Q: The target is an Mth938-like domain-containing protein from Sphingomonadales: MALELQTGPRGVHRIDAIRGGRFVVAGEARAASILIWPGGVQDAGDTLDLDAFGPLLALDPAREILLVGTGAALRWPDQVLLDALAAKGAGVDVMTSQHAARTYNVLAGEGRLVGALLLGLGA

The starting nanobody, numbered sequentially rather than by an antibody scheme, is: EVQLVESGGGLVQPGRSLTLSCAASGSISSRYHMGWYRQAPGKQRELVAAILLGTTEYADSVKGRFTISRDNAKNSIYLQMNSLRPEDTALYYCARRRLGRGGPLYWGQGTQVTVSS

Backbone model:
Amino acid sequence: MALELQTGPRGVHRIDAIRGGRFVVAGEARAASILIWPGGVQDAGDTLDLDAFGPLLALDPAREILLVGTGAALRWPDQVLLDALAAKGAGVDVMTSQHAARTYNVLAGEGRLVGALLLGLGA
Amino acid sequence: EVQLVESGGGLVQPGRSLTLSCAASGSISSRYHMGWYRQAPGKQRELVAAILLGTTEYADSVKGRFTISRDNAKNSIYLQMNSLRPEDTALYYCARRRLGRGGPLYWGQGTQVTVSS
Repeated sequence: MALELQTGPRGVHRIDAIRGGRFVVAGEARAASILIWPGGVQDAGDTLDLDAFGPLLALDPAREILLVGTGAALRWPDQVLLDALAAKGAGVDVMTSQHAARTYNVLAGEGRLVGALLLGLGA
Repeated sequence: EVQLVESGGGLVQPGRSLTLSCAASGSISSRYHMGWYRQAPGKQRELVAAILLGTTEYADSVKGRFTISRDNAKNSIYLQMNSLRPEDTALYYCARRRLGRGGPLYWGQGTQVTVSS
């Protein structure tokens, strides 16, 4: 976990910028893919499978909304993954990671129980 | 329940343009993830273009050639398809999901686009 700094609404983690292809959270550029929710941010691997969502699925209260950021290009994930996430009770939306970052900020700023996996923008 | 009705498909020559339309019986406000999907024979259905919270996104294969738009007064979304190629041949579907709600995408019946000499 990077050093936590006060951002936007008090105590809410946001993606402050996308700079040089990296997500900037609390003033720090992340190296690659991230998991983010109002209560925190965490580095992630570069795969879209159910295990990658583990930290978001473990949160209490459960996320009402899960955003799937597919990286710089729009890619449709395996339907098995989408069905598995939906079975956990969350609304699942798929978009590029840049769009997911903006959408996450909107939902988090509204106080929604949102989490996002944002695949990195690299290459 | 919402009904989505696609139209505007047809047979066109490579390099030509088409505009697809999707009329909705229910809301298409900015909080709905509205998308155009396509499915070619033997292939998985893929998201081609989407609009949500005022931001548009496109699959790499159509960037620069296709444009999605929303007309709230007509309760419709459009897909402008320019510089069509044979590989764009597919059944095109309009779809809607409310942001942050679970459940299925609502689909239209589809409109066929065939790009051939």

A: All structures and binding effects here are predictions, not experimental findings.

Q: Is the Arg97Glu+Leu105Phe mutant predicted to bind more strongly than the starting template?

A: No, it appears to bind more weakly. In the template, Arg97 hydrogen-bonds to the backbone of target Val92, and Leu105 grazes target Trp76. The mutant cannot be placed reliably, leaving the cause unclear.

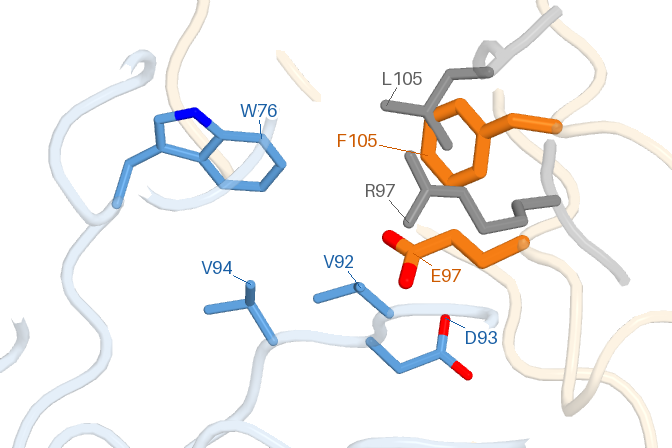
Arg97Glu+Leu105Phe near target Trp76 and Val92, with old side chains gray, new ones orange and target residues blue. Throughout, dashed lines are the polar contacts of just the one model drawn; some don't hold up in repeat predictions, and the text doesn't count them.

Q: Does His33Arg+Gly100Trp make the predicted association less stable?

A: Yes, it becomes less stable. His33 lightly touches target Asp93 and Val94, while the Gly100 backbone hydrogen-bonds to that aspartate. The larger replacements may not fit, but no dependable structure emerges.

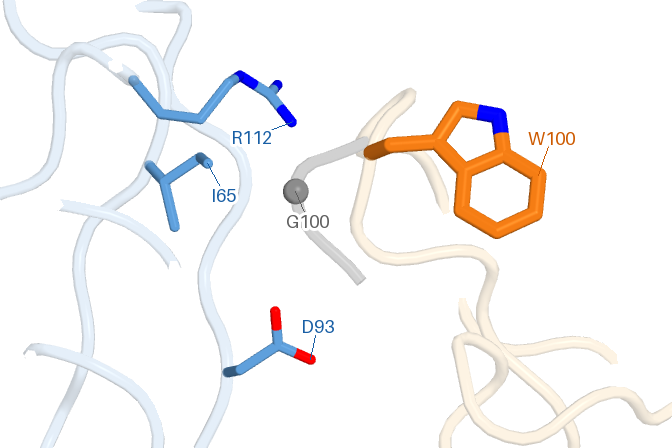
Gly100Trp overlaid on the template's pose, near target Ile65, Asp93 and Arg112.

Q: True or false: Tyr58Arg+Leu99Trp is expected to bind less tightly than the template.

A: True, predicted binding is looser. Tyr58 only brushes target Leu74, whereas Leu99 rests against target Thr103 and Leu107. Tryptophan might crowd that patch, though the mutant's placement is uncertain.

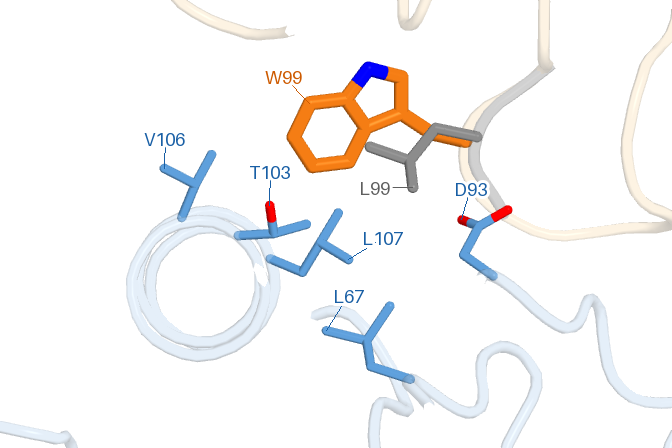
Leu99Trp near target Thr103 and Leu107.

Q: Is Glu57Asp predicted to bind more strongly?

A: Yes, it appears stronger and becomes the template. This CDR2 residue keeps its hydrogen bonds to target Thr96 and His99, and trades packing against target Met95 for Leu74. Binder Arg45 and Tyr58 gain backbone hydrogen bonds, so the shorter acid may let the surfaces settle closer.

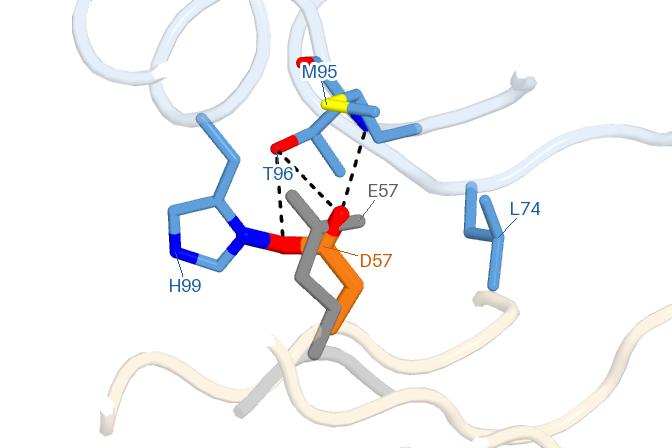
Glu57Asp near target Leu74, Met95, Thr96 and His99.

Q: Does Arg31Tyr+Leu105Gln destabilize the modelled association?

A: Yes, it becomes less stable. In CDR1, residue 31 exchanges a salt bridge with target Glu110 for a hydrogen bond, possibly sacrificing useful charge attraction. Residue 105 has no lasting contact before or after.

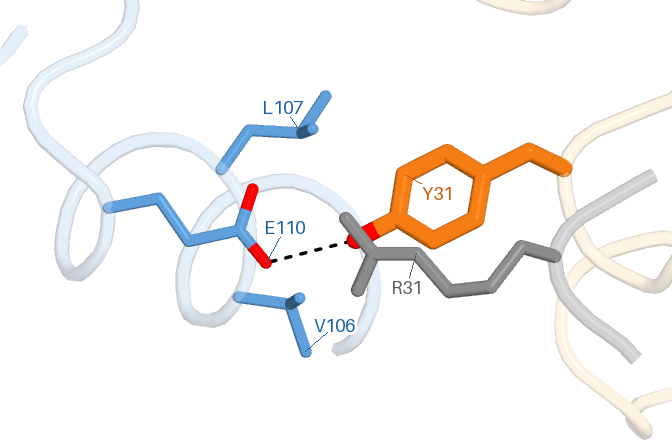
Arg31Tyr near target Val106, Leu107 and Glu110.

Q: True or false: Gly102Tyr+Gly103Ser is predicted to bind less tightly.

A: False; it appears tighter, and both substitutions enter the template. In CDR3, Gly102 skims target Gly91, whereas Tyr102 lies against target Gly89. Residue 103 stays unengaged, and binder His33 gains a hydrogen bond to target Asp93. Replacing two glycines may also steady the loop.

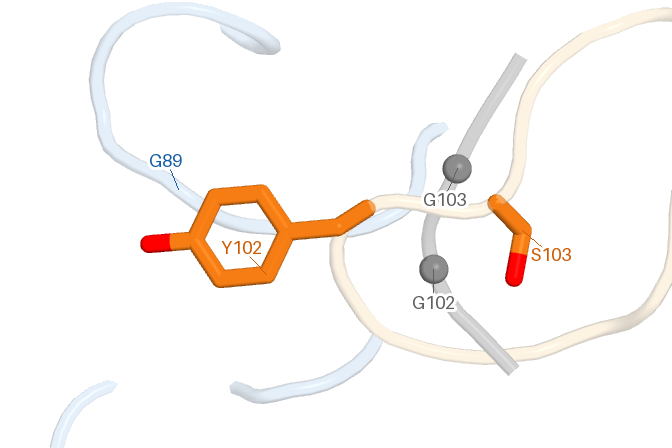
Gly102Tyr+Gly103Ser near target Gly89, with the old binder overlaid on the new pose.

Q: Is Leu99Ile expected to bind more strongly?

A: No, it appears weaker. Both isomers contact target Leu107, but binder His33 loses its hydrogen bond to target Asp93. Branching nearer the backbone may disturb the surrounding fit.

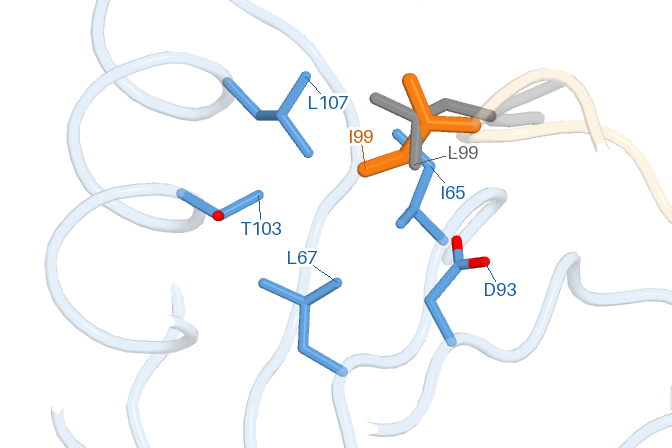
Leu99Ile near target Ile65, Asp93 and Leu107.

Q: Does Leu99His make the computed association less stable?

A: Yes, far less stable. Leucine leans on target Leu107, while the mutant finds no convincing arrangement. A polar ring probably suits this hydrophobic contact poorly.

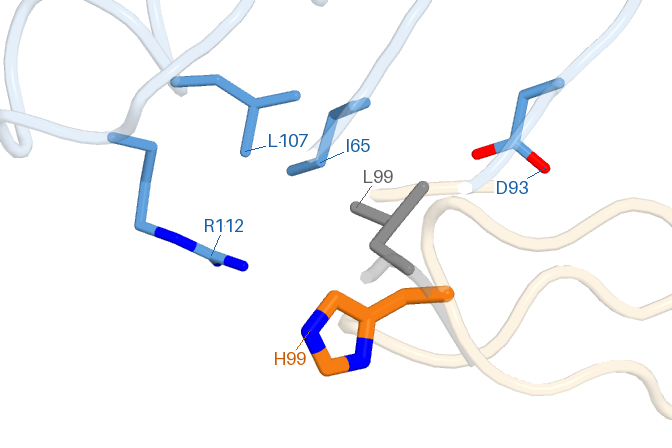
Leu99His near target Ile65, Asp93 and Leu107.

Q: True or false: Arg31Tyr+Leu99Ile loosens predicted binding.

A: True, by a lot. The salt bridge to target Glu110 again becomes a hydrogen bond, and binder residue 99 contacts target Asp93 instead of Leu107. Since Leu99Ile alone costs less, tyrosine seems to add a penalty here.

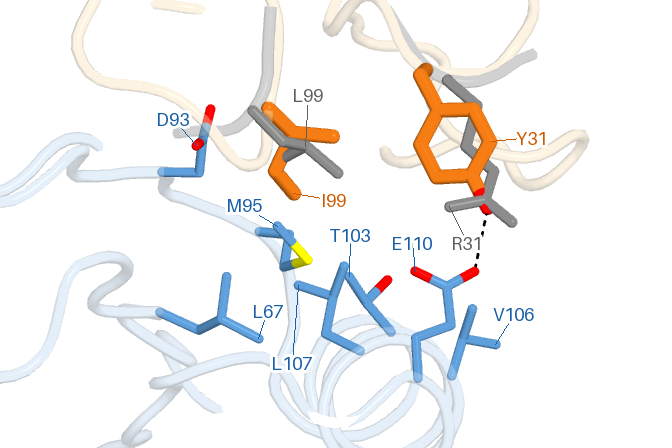
Arg31Tyr+Leu99Ile near target Asp93, Leu107 and Glu110.

Q: Is Arg31Tyr+Tyr32Asp predicted to bind more strongly?

A: Yes, it appears far stronger and becomes the template. Tyr31 replaces the salt bridge to target Glu110 with a hydrogen bond, and residue 32 has no persistent contact in either form. However, the binder shifts, bringing its His33 against target Asp93 and Met95, and its Tyr37 against target Leu74. Given tyrosine's earlier results, the gain may depend on Asp32 and this repositioning.

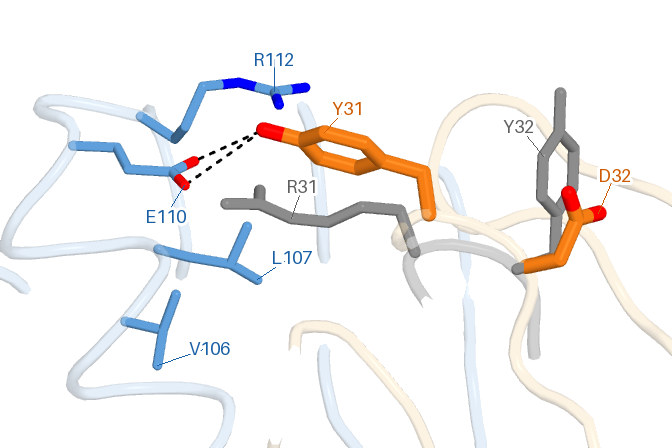
Arg31Tyr+Tyr32Asp near target Glu110 and Arg112.

Q: Does Tyr31Arg+Tyr102Pro destabilize the predicted association?

A: Yes, greatly. Arg31 regains the salt bridge to target Glu110 but approaches the target's like-charged Arg112. Residue 102 moves from grazing target Ala86 to contacting target Gly89 and Ala90. The binder shifts, losing its His33 and Tyr37 packing against target Met95 and Leu74. Either substitution could be responsible.

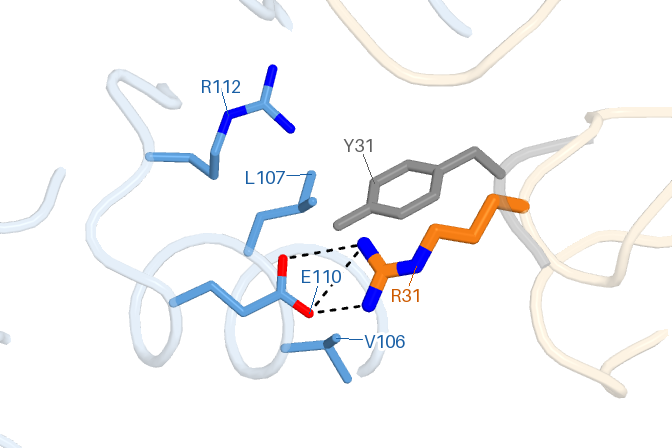
Tyr31Arg near target Glu110 and Arg112.

Q: True or false: Tyr31Phe+Asp57Trp is expected to bind less tightly.

A: True, it appears much looser, with no trustworthy placement. Phenylalanine lacks tyrosine's hydroxyl for bonding to target Glu110. Tryptophan removes the acid that hydrogen-bonds to target Thr96 and now forms a salt bridge with target Arg102. Both losses plausibly matter.

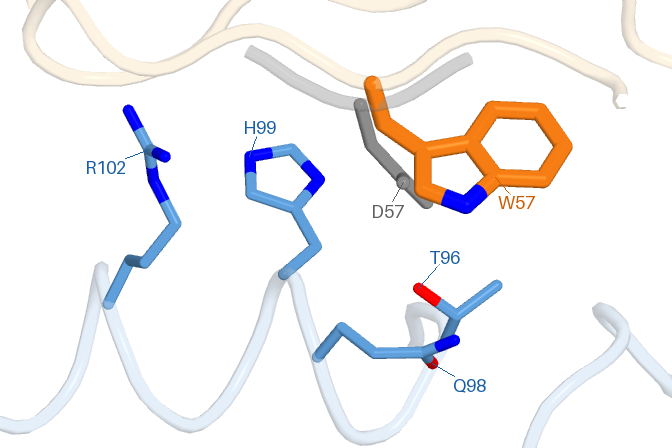
Asp57Trp near target Thr96, His99 and Arg102.

Q: Is Leu52Thr predicted to bind more strongly?

A: No, it appears far weaker. Leu52 in CDR2 sits against target Thr103, and the mutant has no well-defined binding position. The smaller, more polar threonine probably cannot fill the same space.

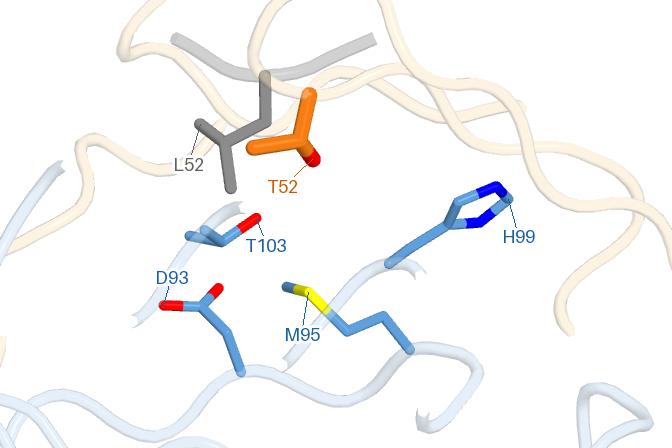
Leu52Thr near target Met95, His99 and Thr103.

Q: Does Leu53Ile+Arg101Lys make the modelled association less stable?

A: Yes, much less stable. Yet residue 53 still contacts target Val106 and Leu107, and residue 101 still brushes target Gly91. The contacts do not explain this loss.

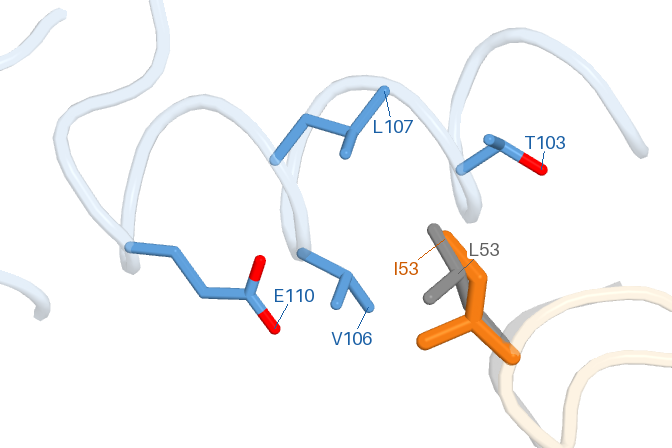
Leu53Ile near target Val106 and Leu107.

Q: True or false: Tyr31Arg+Thr55Val is predicted to bind less tightly.

A: True, by a wide margin. Thr55 hydrogen-bonds to His99 and Thr103 on a target helix; valine, lacking a hydroxyl, merely rests against that histidine. Arg31 pairs with target Glu110 but again nears target Arg112, and the binder shifts. Lost hydrogen bonds and repulsion may both contribute.

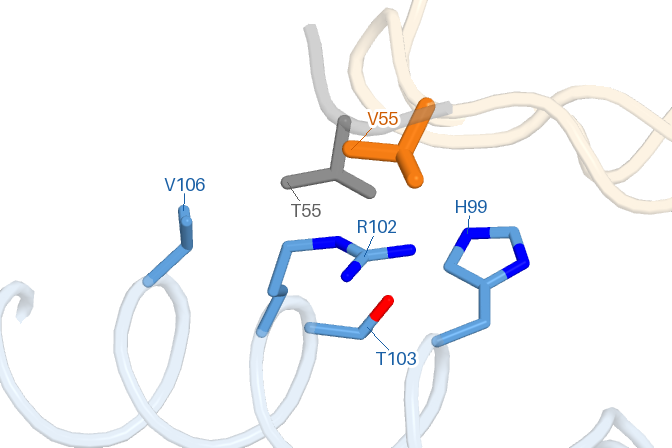
Thr55Val near target His99, Arg102 and Thr103.

Q: Is Ala50Pro+Leu105Ile expected to bind more strongly?

A: No, it appears much weaker. Residue 50 stays marginal, grazing target Leu74 as well as His99, while residue 105 loses its packing against target Trp76. Proline might also distort CDR2, where the Thr56 backbone loses a hydrogen bond to target Arg102.

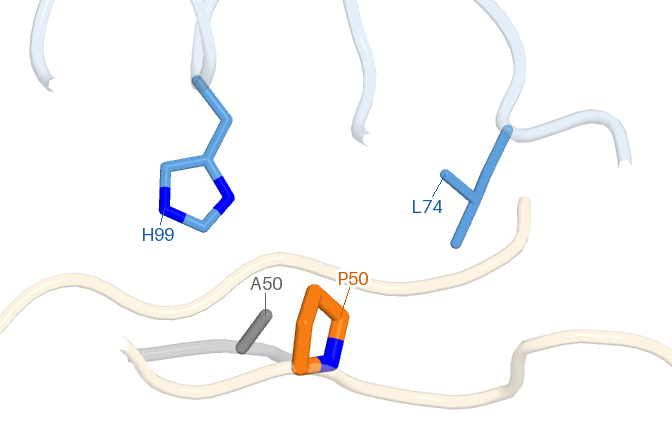
Ala50Pro near target Leu74 and His99.

Q: Does Arg97Lys+Arg101Thr destabilize the computed association?

A: Yes, it becomes less stable. Arg97 forms a salt bridge with target Asp93, whereas lysine hydrogen-bonds to the backbone of target Val92. Residue 101 skims target Gly91 either way. Arginine's broad charged tip may suit the aspartate better, though that effect is not isolated.

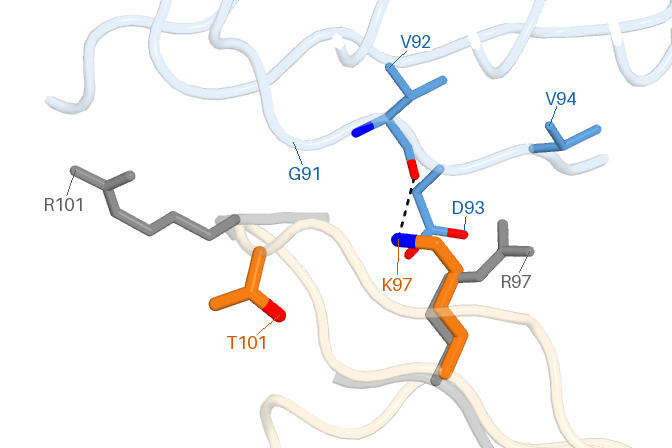
Arg97Lys+Arg101Thr near target Gly91, Val92 and Asp93.

Q: True or false: Tyr31Ile+Tyr102Arg loosens predicted binding.

A: True, greatly. Ile31 loses the hydrogen bond to target Glu110 and finds no lasting substitute. Residue 102 swaps a faint contact with target Ala86 for faint ones with target Gly89 and Gly91, probably offering little compensation.

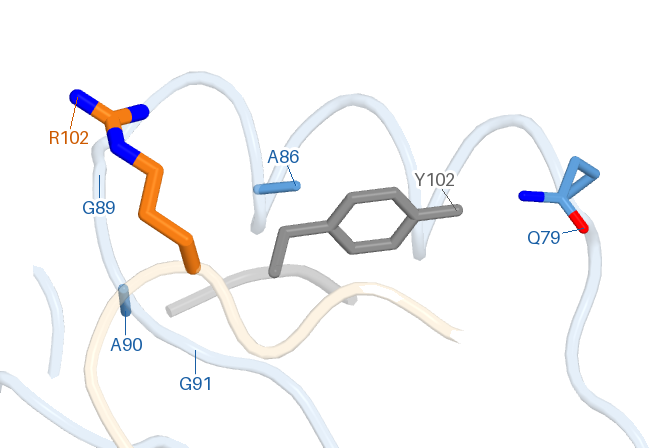
Tyr102Arg near target Ala86, Gly89 and Gly91.

Q: Is Leu99Asn predicted to bind more strongly?

A: No, it appears far weaker. Leu99 nestles against target Ile65, Asp93 and Leu107, while the mutant cannot be positioned with confidence. Asparagine is similar in size but polar, suggesting that hydrophobicity matters here.

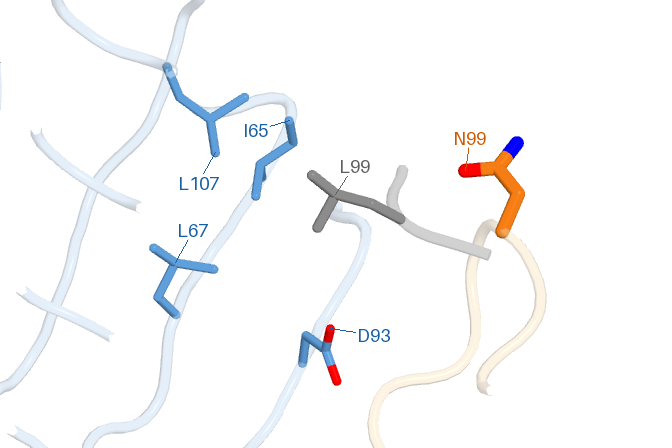
Leu99Asn overlaid on the template's pose, near target Ile65, Asp93 and Leu107.

Q: Which design comes out best?

A: The one carrying Arg31Tyr+Tyr32Asp+Glu57Asp+Gly102Tyr+Gly103Ser. It is predicted to bind far better than the start, with moderate confidence in its interface: EVQLVESGGGLVQPGRSLTLSCAASGSISSYDHMGWYRQAPGKQRELVAAILLGTTDYADSVKGRFTISRDNAKNSIYLQMNSLRPEDTALYYCARRRLGRYSPLYWGQGTQVTVSS

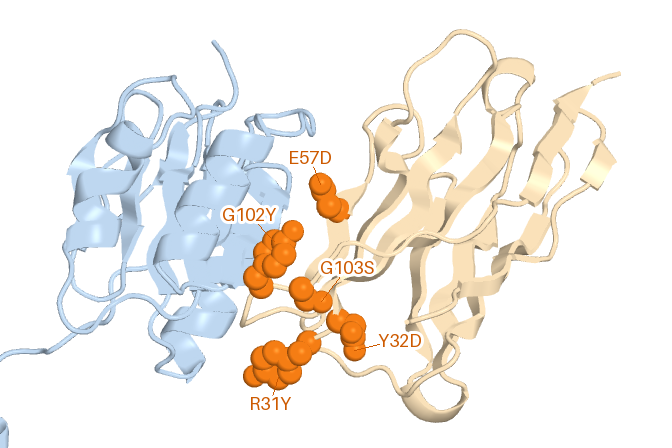
The final complex, with the target pale blue, the binder pale orange and side chains differing from the start as orange spheres.

Q: What does this target want from a binder?

A: The predictions favor closely fitted hydrophobic side chains among specific polar contacts. Single substitutions give the clearest evidence: leucine at binder position 99 against target Ile65 and Leu107, leucine at 52 against target Thr103, and the short acid Asp57 beside target Thr96, His99 and Arg102.

Paired substitutions and modelled contacts support the rest less directly. Binder Thr55 offers a hydroxyl to the target helix, and binder Leu53 covers target Val106 and Leu107. Binder His33 and Arg97 engage target Asp93, while binder Tyr37, Leu47 and Leu105 cover the target's Leu74 and Trp76 patch. In the binder's loops, Tyr31 is favored alongside Asp32, and Tyr102 alongside Ser103.

The predictions argue against polar or differently branched residues at binder position 99, threonine at 52, and probably removing the hydrogen-bonding groups at 31, 55 and 57. Even conservative swaps deserve caution, since leucine to isoleucine can be enough to weaken predicted binding.